Shaping an antibody against the molybdopterin synthase sulfur carrier subunit

A phenylalanine at the end of a strand, flanked in sequence by two nearby arginines, marked the site on the target, the molybdopterin synthase sulfur carrier subunit. The binder was an antibody Fv with a heavy chain (HC) and a light chain (LC), each numbered sequentially. All structures and outcomes were computed, and none was measured by experiment.

Target sequence: MKIYARFFALYRERVGQTMVEMDLPEDATVADLVDDVLKRWPDFSPEPSKIVTAANKEYVKHTHVLEDGDEVAFIPPVSGGA

Starting design: VH: QVQLQESGPGLVKPSETLSLTCTVSGFEEESFEDHWVRQAPGKGLEWLGVIYTEGNASYNTPFTSRLTISVDTSKNQFSLKLSSVTAADTAVYYCAREFLFDEFHWGQGTLVTVSS VL: EIVLTQSPDFQSVTPKEKVTITCRASQSVGLDLHWYQQKPDQSPKLLIKHAHIQESGIPSRFSGSGSGTDFTLTINSLEAEDAATYYCQQFNADSGTFGQGTKLEIK

A model of the two together, with the target as the first chain:
Amino acid sequence: MKIYARFFALYRERVGQTMVEMDLPEDATVADLVDDVLKRWPDFSPEPSKIVTAANKEYVKHTHVLEDGDEVAFIPPVSGGA
Amino acid sequence: QVQLQESGPGLVKPSETLSLTCTVSGFEEESFEDHWVRQAPGKGLEWLGVIYTEGNASYNTPFTSRLTISVDTSKNQFSLKLSSVTAADTAVYYCAREFLFDEFHWGQGTLVTVSS
Amino acid sequence: EIVLTQSPDFQSVTPKEKVTITCRASQSVGLDLHWYQQKPDQSPKLLIKHAHIQESGIPSRFSGSGSGTDFTLTINSLEAEDAATYYCQQFNADSGTFGQGTKLEIK
């Protein structure tokens, strides 16, 4: 199953790409995607369970089940006064 | 309907600083990146740089010594300053903003002429 | 520095025909490639993001494919309004290089 992980701002800097294709088992969840991102980039986040995610332009919990071709955005925290 | 509008002087003298502001209106969704792009008359598009929501900026290599991009979130604006301009800096300047769900929106562009 | 080379530089085309434009990157950019359309005196318009994702509101005749170094924009059944200059752009690792552009004209 192909999932497209999308990264912004500091996450983009840590990954070095804006979008990465990830292969996941059928019926994988957002949590499974987050785990694979952390395996590939160990320094991605100090608190992986708190990463905010959106699937196909809607915010989702890490228990959300993914479908083939889904785009999952990794939403960085807002830093500094804005 | 998101709108981006470039503003600033259309004529700048050589050796001076080109200063432009992009004002964003009609949209309240989160945005992550603010870009400046230019196009010299009859030429292709040239990316100048980006500023991210965390405040960091990244500039195209030829411009690292002359270019500053800044953001004013209270006014929903971001700005460009290009110092020590020459005739080679004459171009249409575009601002663009990336939004979380409504990816890129571009301004209409503003022509800046560098001439004595 | 990542250099993007488009092909062809110019093409005169007949309506209803299929048009293919290529973009080759000097090094891999993964999926970090966008396609833009620009008409005279207008701002660039995003057509395809991340190599293959069609932007909202773009006609279905526009499609993108490729990854890494070789990318293609395809226009199936060209229409007269598609006469424009087309640019590829990469956004790999905090850089935003454009290709030199491909101009399409109607015969």

In round 1, HC p.Phe32Tyr, HC p.Glu98Asp and LC p.Ala93Ser reduced predicted affinity, and the starting design remained the running best. HC Phe32 had rested against target Phe8, Ile75 and Pro76, HC Glu98 had formed salt bridges with target Arg6 and Arg12, and LC Ala93 had grazed target Gly16. The variant could not be placed reliably. A hydroxyl in a nonpolar patch or a shortened acid may have been responsible.

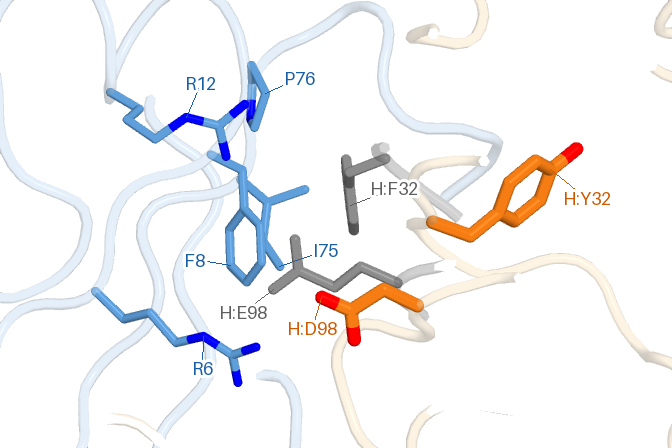
HC p.Phe32Tyr and p.Glu98Asp, with old side chains in gray, new ones in orange, and target Arg6, Phe8, Arg12, Ile75 and Pro76 in blue. Throughout, dashed lines are the polar contacts of just the one model drawn; the text follows the consensus of the predictions, so the two can differ.

In round 2, HC p.Leu100Val, LC p.Ile53Arg and LC p.Asp94Asn improved the predicted binding outlook and were carried forward. HC Val100 kept the leucine's contacts with target Phe8 and Ile75 and added a backbone hydrogen bond to target Arg6. LC Arg53 still lay against target Met19 but also paired with target Glu71, as suits a long side chain with a charged tip. LC residue 94 moved its glancing contact from target Arg12 to Glu13. Elsewhere, HC Glu33 replaced HC Phe32 against target Phe8. No single mutation could be credited.

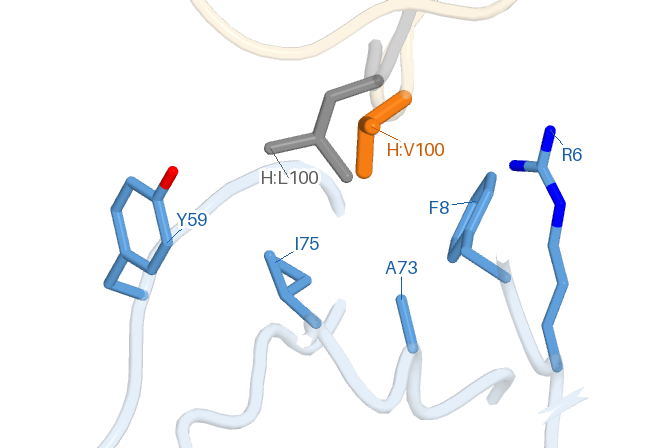
HC p.Leu100Val with target Arg6, Phe8 and Ile75.

In round 3, HC p.Phe101Trp ranked far below the running best for predicted binding. The phenylalanine, in CDR-H3, had nestled against target Ala54, Lys57 and Tyr59. No dependable pose emerged with tryptophan, suggesting that this surface could not accommodate the larger ring system.

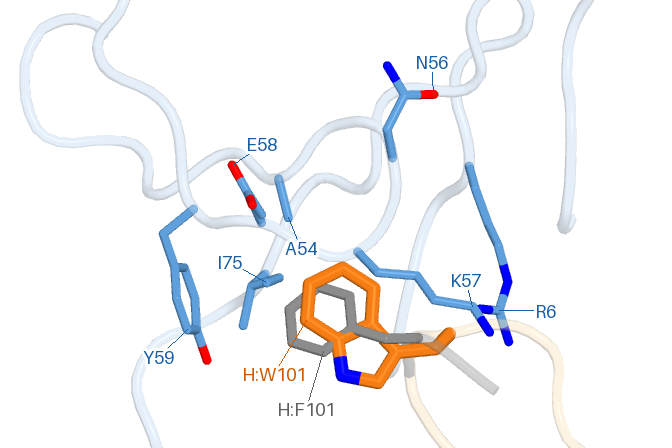
HC p.Phe101Trp with target Ala54, Lys57 and Tyr59.

In round 4, introducing LC p.Leu31Tyr sharply lowered predicted binding. The leucine, in CDR-L1, had covered target Tyr4 and Met19, both on strands. The variant's position was uncertain, but a longer, rigid, hydroxyl-tipped side chain probably fitted poorly there.

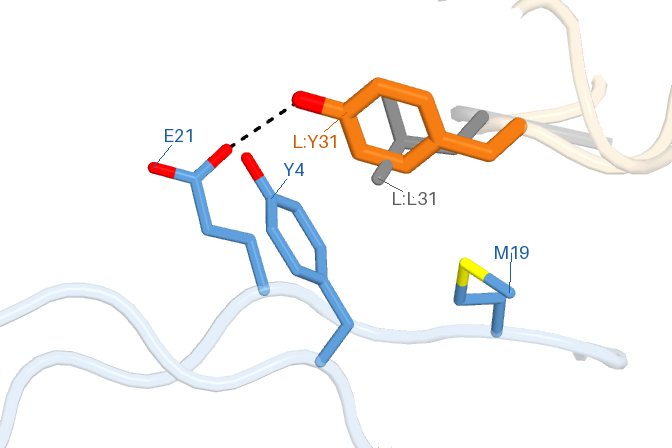
LC p.Leu31Tyr with target Tyr4, Met19 and Glu21.

In round 5, HC p.Phe101Val and LC p.His50Met greatly reduced predicted affinity. HC Phe101 had contacted target Ala54, Lys57 and Tyr59, and LC His50 had lain against target Thr18 and Met19. No convincing complex was obtained. Valine may have been too small where tryptophan had seemed too large, although the LC mutation could also have contributed.

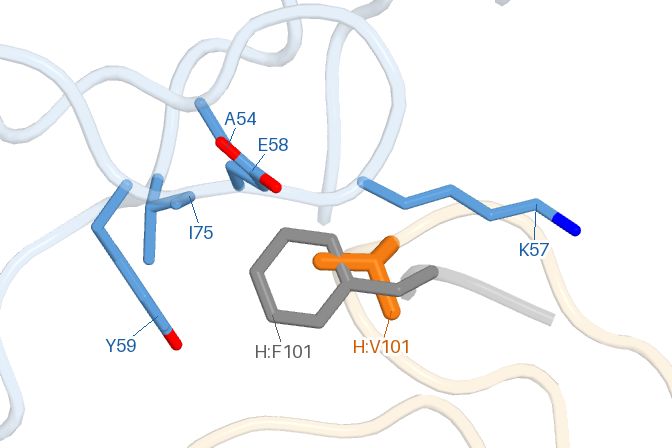
HC p.Phe101Val with target Ala54, Lys57 and Tyr59.

In round 6, HC p.Tyr52Arg worsened the predicted binding outlook. The tyrosine, in CDR-H2, had sat against target Ala9, and the variant could not be positioned with confidence. Arginine presumably made a poor substitute for the aromatic ring and may have been repelled by target Arg12 nearby.

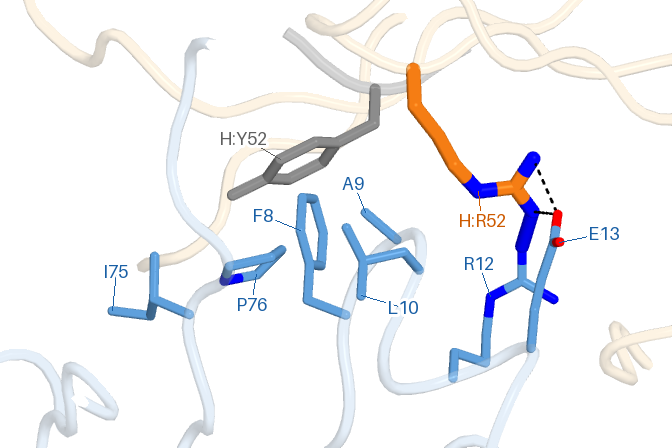
HC p.Tyr52Arg with target Ala9, Arg12 and Glu13.

In round 7, LC p.His50Trp with LC p.Phe91Tyr ranked below the running best for predicted binding. The histidine had touched target Thr18 and Met19, and the phenylalanine had leaned on target Arg12. Both mutations added bulk, so crowding was plausible, but there was no reliable pose to confirm it.

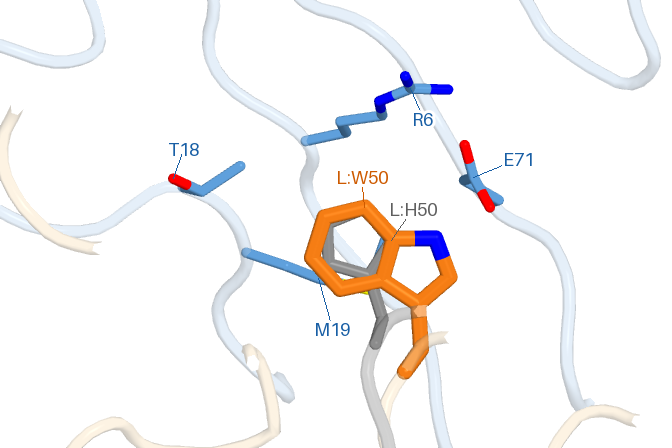
LC p.His50Trp with target Arg6, Thr18, Met19 and Glu71.

In round 8, introducing HC p.Gly55Arg raised predicted binding, and the mutation was kept. Neither residue at this CDR-H2 position touched the target consistently, so direct contacts did not explain the gain. Elsewhere, HC Asp102 gained a salt bridge with target Arg6 while approaching the like-charged target Glu71, the LC Phe91 backbone bonded to target Thr18, and LC His52 left target Tyr4. The benefit may have been indirect.

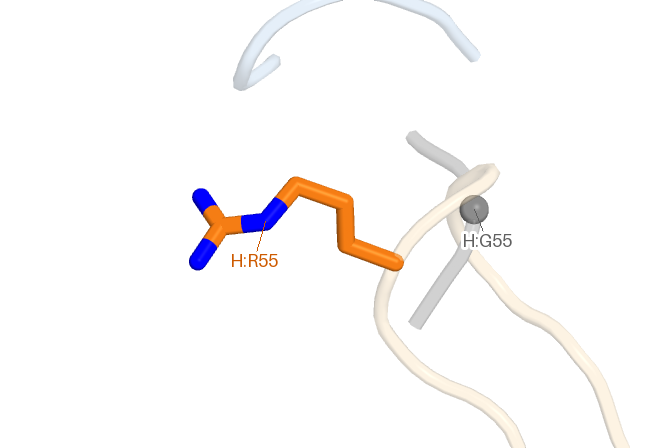
HC p.Gly55Arg, with the old binder laid onto the new pose and no target residue close enough to be drawn.

In round 9, HC p.Tyr52Val and LC p.Asn92Ser greatly reduced predicted affinity. HC Tyr52 had been contacting target Ala9 and hydrogen bonding to target Glu13, whereas LC Asn92 had only brushed target Gly16 and Gln17. The variant had no trustworthy pose. Loss of the tyrosine seemed the likelier cause, in keeping with round 6.

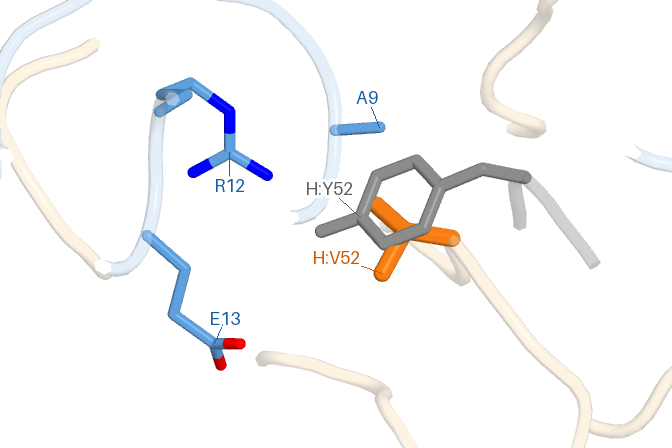
HC p.Tyr52Val with target Ala9, Arg12 and Glu13.

In round 10, HC p.Val100Leu, LC p.Phe91Trp and LC p.Asn94Asp gave a poorer predicted binding outlook. HC Leu100 still met target Phe8 and Ile75 but lacked the backbone bond to target Arg6, mirroring round 2. LC Trp91 exchanged packing against target Arg12 and a backbone bond to target Thr18 for a backbone bond to that arginine. LC Asn94 had by then been hydrogen bonding to target Arg12 and Glu13, whereas aspartate made no lasting contact, perhaps repelled by the glutamate.

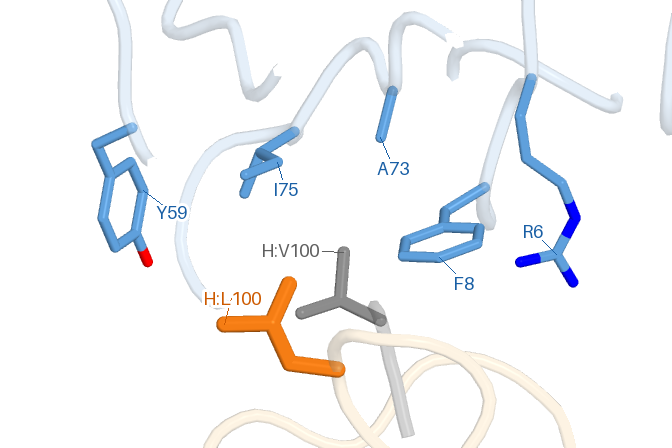
HC p.Val100Leu with target Arg6, Phe8 and Ile75.

In round 11, LC p.Ala93Gly ranked about level with the running best for predicted binding and was not kept. Alanine had rested on target Gly16, while glycine merely skimmed target Arg12. LC His50 took over from LC Phe91 in hydrogen bonding to target Thr18. The methyl group apparently mattered little.

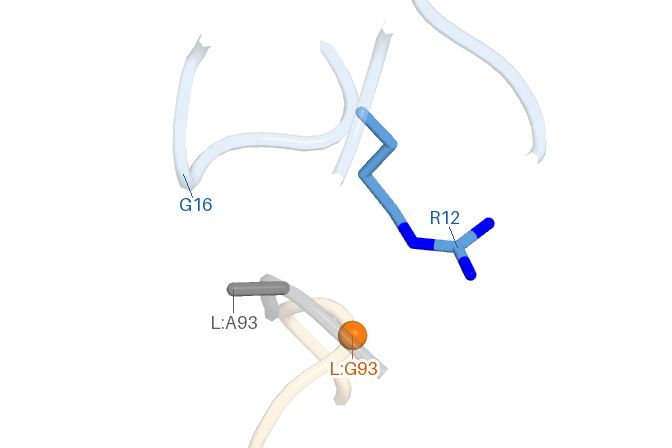
LC p.Ala93Gly with target Arg12 and Gly16.

In round 12, introducing HC p.Glu33Asp lowered predicted binding. Both acids, in CDR-H1, formed a salt bridge with target Arg12 and a hydrogen bond to the target Ala9 backbone, but aspartate lay against that alanine instead of target Phe8. Glutamate's extra methylene probably supplied useful reach. New contacts elsewhere, including a salt bridge from HC Glu98 to target Arg12, did not compensate.

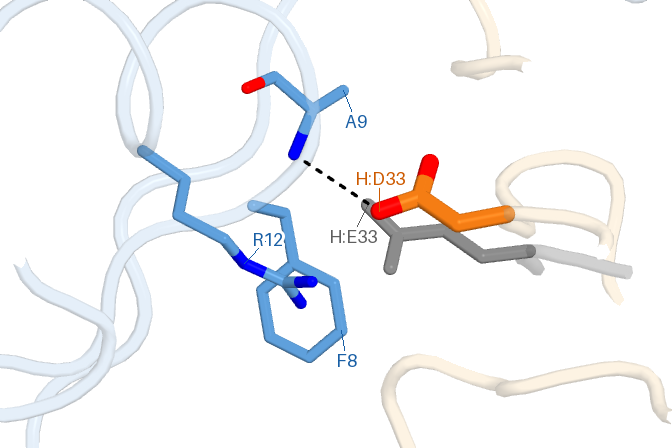
HC p.Glu33Asp with target Phe8, Ala9 and Arg12.

In round 13, LC p.Asn92Tyr enhanced predicted affinity and joined the running best. Where asparagine in CDR-L3 had scarcely reached target Gly16 and Gln17, tyrosine settled against the glutamine, its broad ring plausibly covering this loop better. HC Ser58 also gained a hydrogen bond to target Glu13, although LC Phe91 lost its bond to target Thr18.

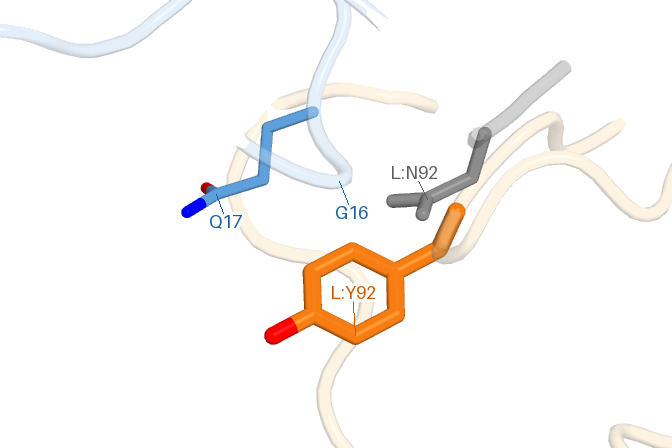
LC p.Asn92Tyr with target Gly16 and Gln17.

In round 14, HC p.Thr53Tyr and LC p.Asp32Thr improved the predicted binding outlook, and both were retained. HC Tyr53 reached target Val78, where threonine had made no stable contact. LC Thr32 gave up the aspartate's hydrogen bonds to target Thr18 and Met19 and simply packed against both. The pose shifted, taking HC Tyr52 from target Leu10 and Glu13 to target Pro76 and Val78. Better coverage of that loop may have helped, but neither mutation was tested alone.

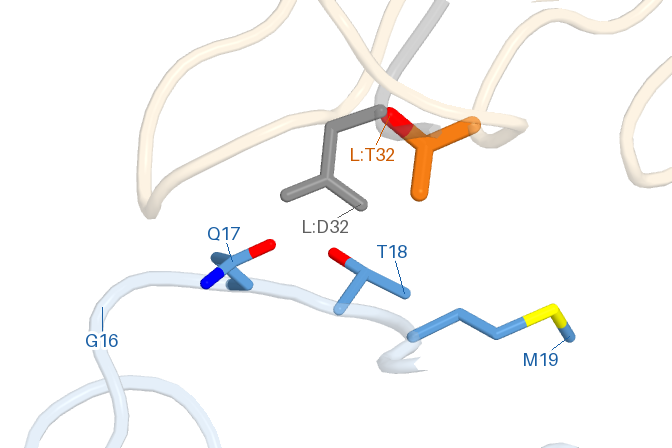
LC p.Asp32Thr with target Gln17, Thr18 and Met19.

In round 15, HC p.Asn56Val, HC p.Phe101Asp and LC p.His50Tyr ranked far below the running best for predicted binding. HC Asn56 had touched target Ala9 and Leu10 and hydrogen bonded to target Glu13, HC Phe101 had spanned target Ala54 and Lys57 through Tyr59, and LC His50 had met target Arg6 and Met19. No credible placement was found. Replacing a ring with an acid beside target Glu58 was a likely liability, though all three mutations may have contributed.

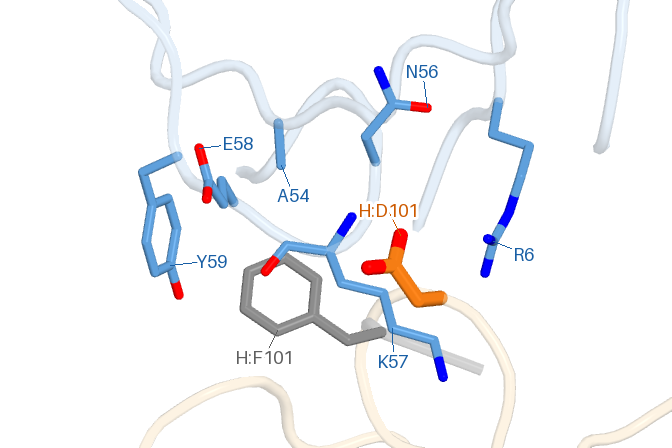
HC p.Phe101Asp, with the variant laid onto the earlier design's pose beside target Ala54, Lys57, Glu58 and Tyr59.

The best design overall came from round 14. It ranked far above the start for predicted binding and had a confidently modelled interface. It carried HC p.Thr53Tyr, p.Gly55Arg and p.Leu100Val, together with LC p.Asp32Thr, p.Ile53Arg, p.Asn92Tyr and p.Asp94Asn.

Final design: VH: QVQLQESGPGLVKPSETLSLTCTVSGFEEESFEDHWVRQAPGKGLEWLGVIYYERNASYNTPFTSRLTISVDTSKNQFSLKLSSVTAADTAVYYCAREFVFDEFHWGQGTLVTVSS VL: EIVLTQSPDFQSVTPKEKVTITCRASQSVGLTLHWYQQKPDQSPKLLIKHAHRQESGIPSRFSGSGSGTDFTLTINSLEAEDAATYYCQQFYANSGTFGQGTKLEIK

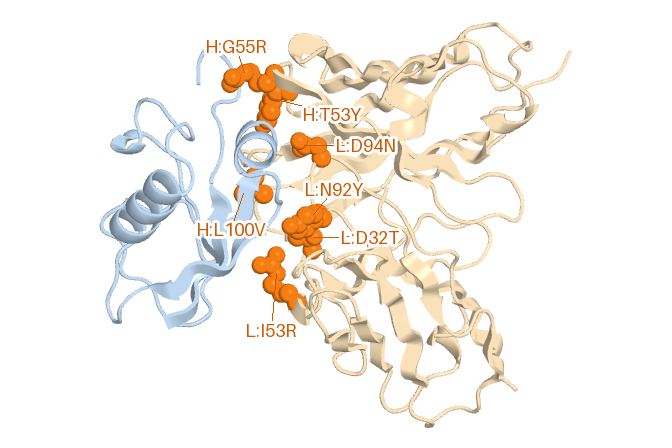
The whole final complex, with the target in pale blue, the binder in pale orange and side chains that differ from the start as orange spheres.

The predictions favored closely sized nonpolar side chains at the core: HC Phe101 against target Ala54 and Tyr59, HC Val100 against target Phe8 and Ile75, and LC Leu31 against target Tyr4 and Met19. Around them, the preferred design matched charges, pairing HC Glu33 with target Arg12, HC Asp102 with target Arg6 and LC Arg53 with target Glu71, while the neutral amides HC Asn56 and LC Asn94 met target Glu13. Tyrosines at HC 52, HC 53 and LC 92 covered target loops, and HC Arg55 ultimately hydrogen bonded to the backbone of target Pro77, Gly80 and Gly81.

The predictions disfavored enlarging HC Phe101 or LC Leu31, shortening HC Glu33 and removing the ring of HC Tyr52. Smaller residues at HC 101 and replacements for LC His50 also fared poorly, although these were only tested alongside other mutations.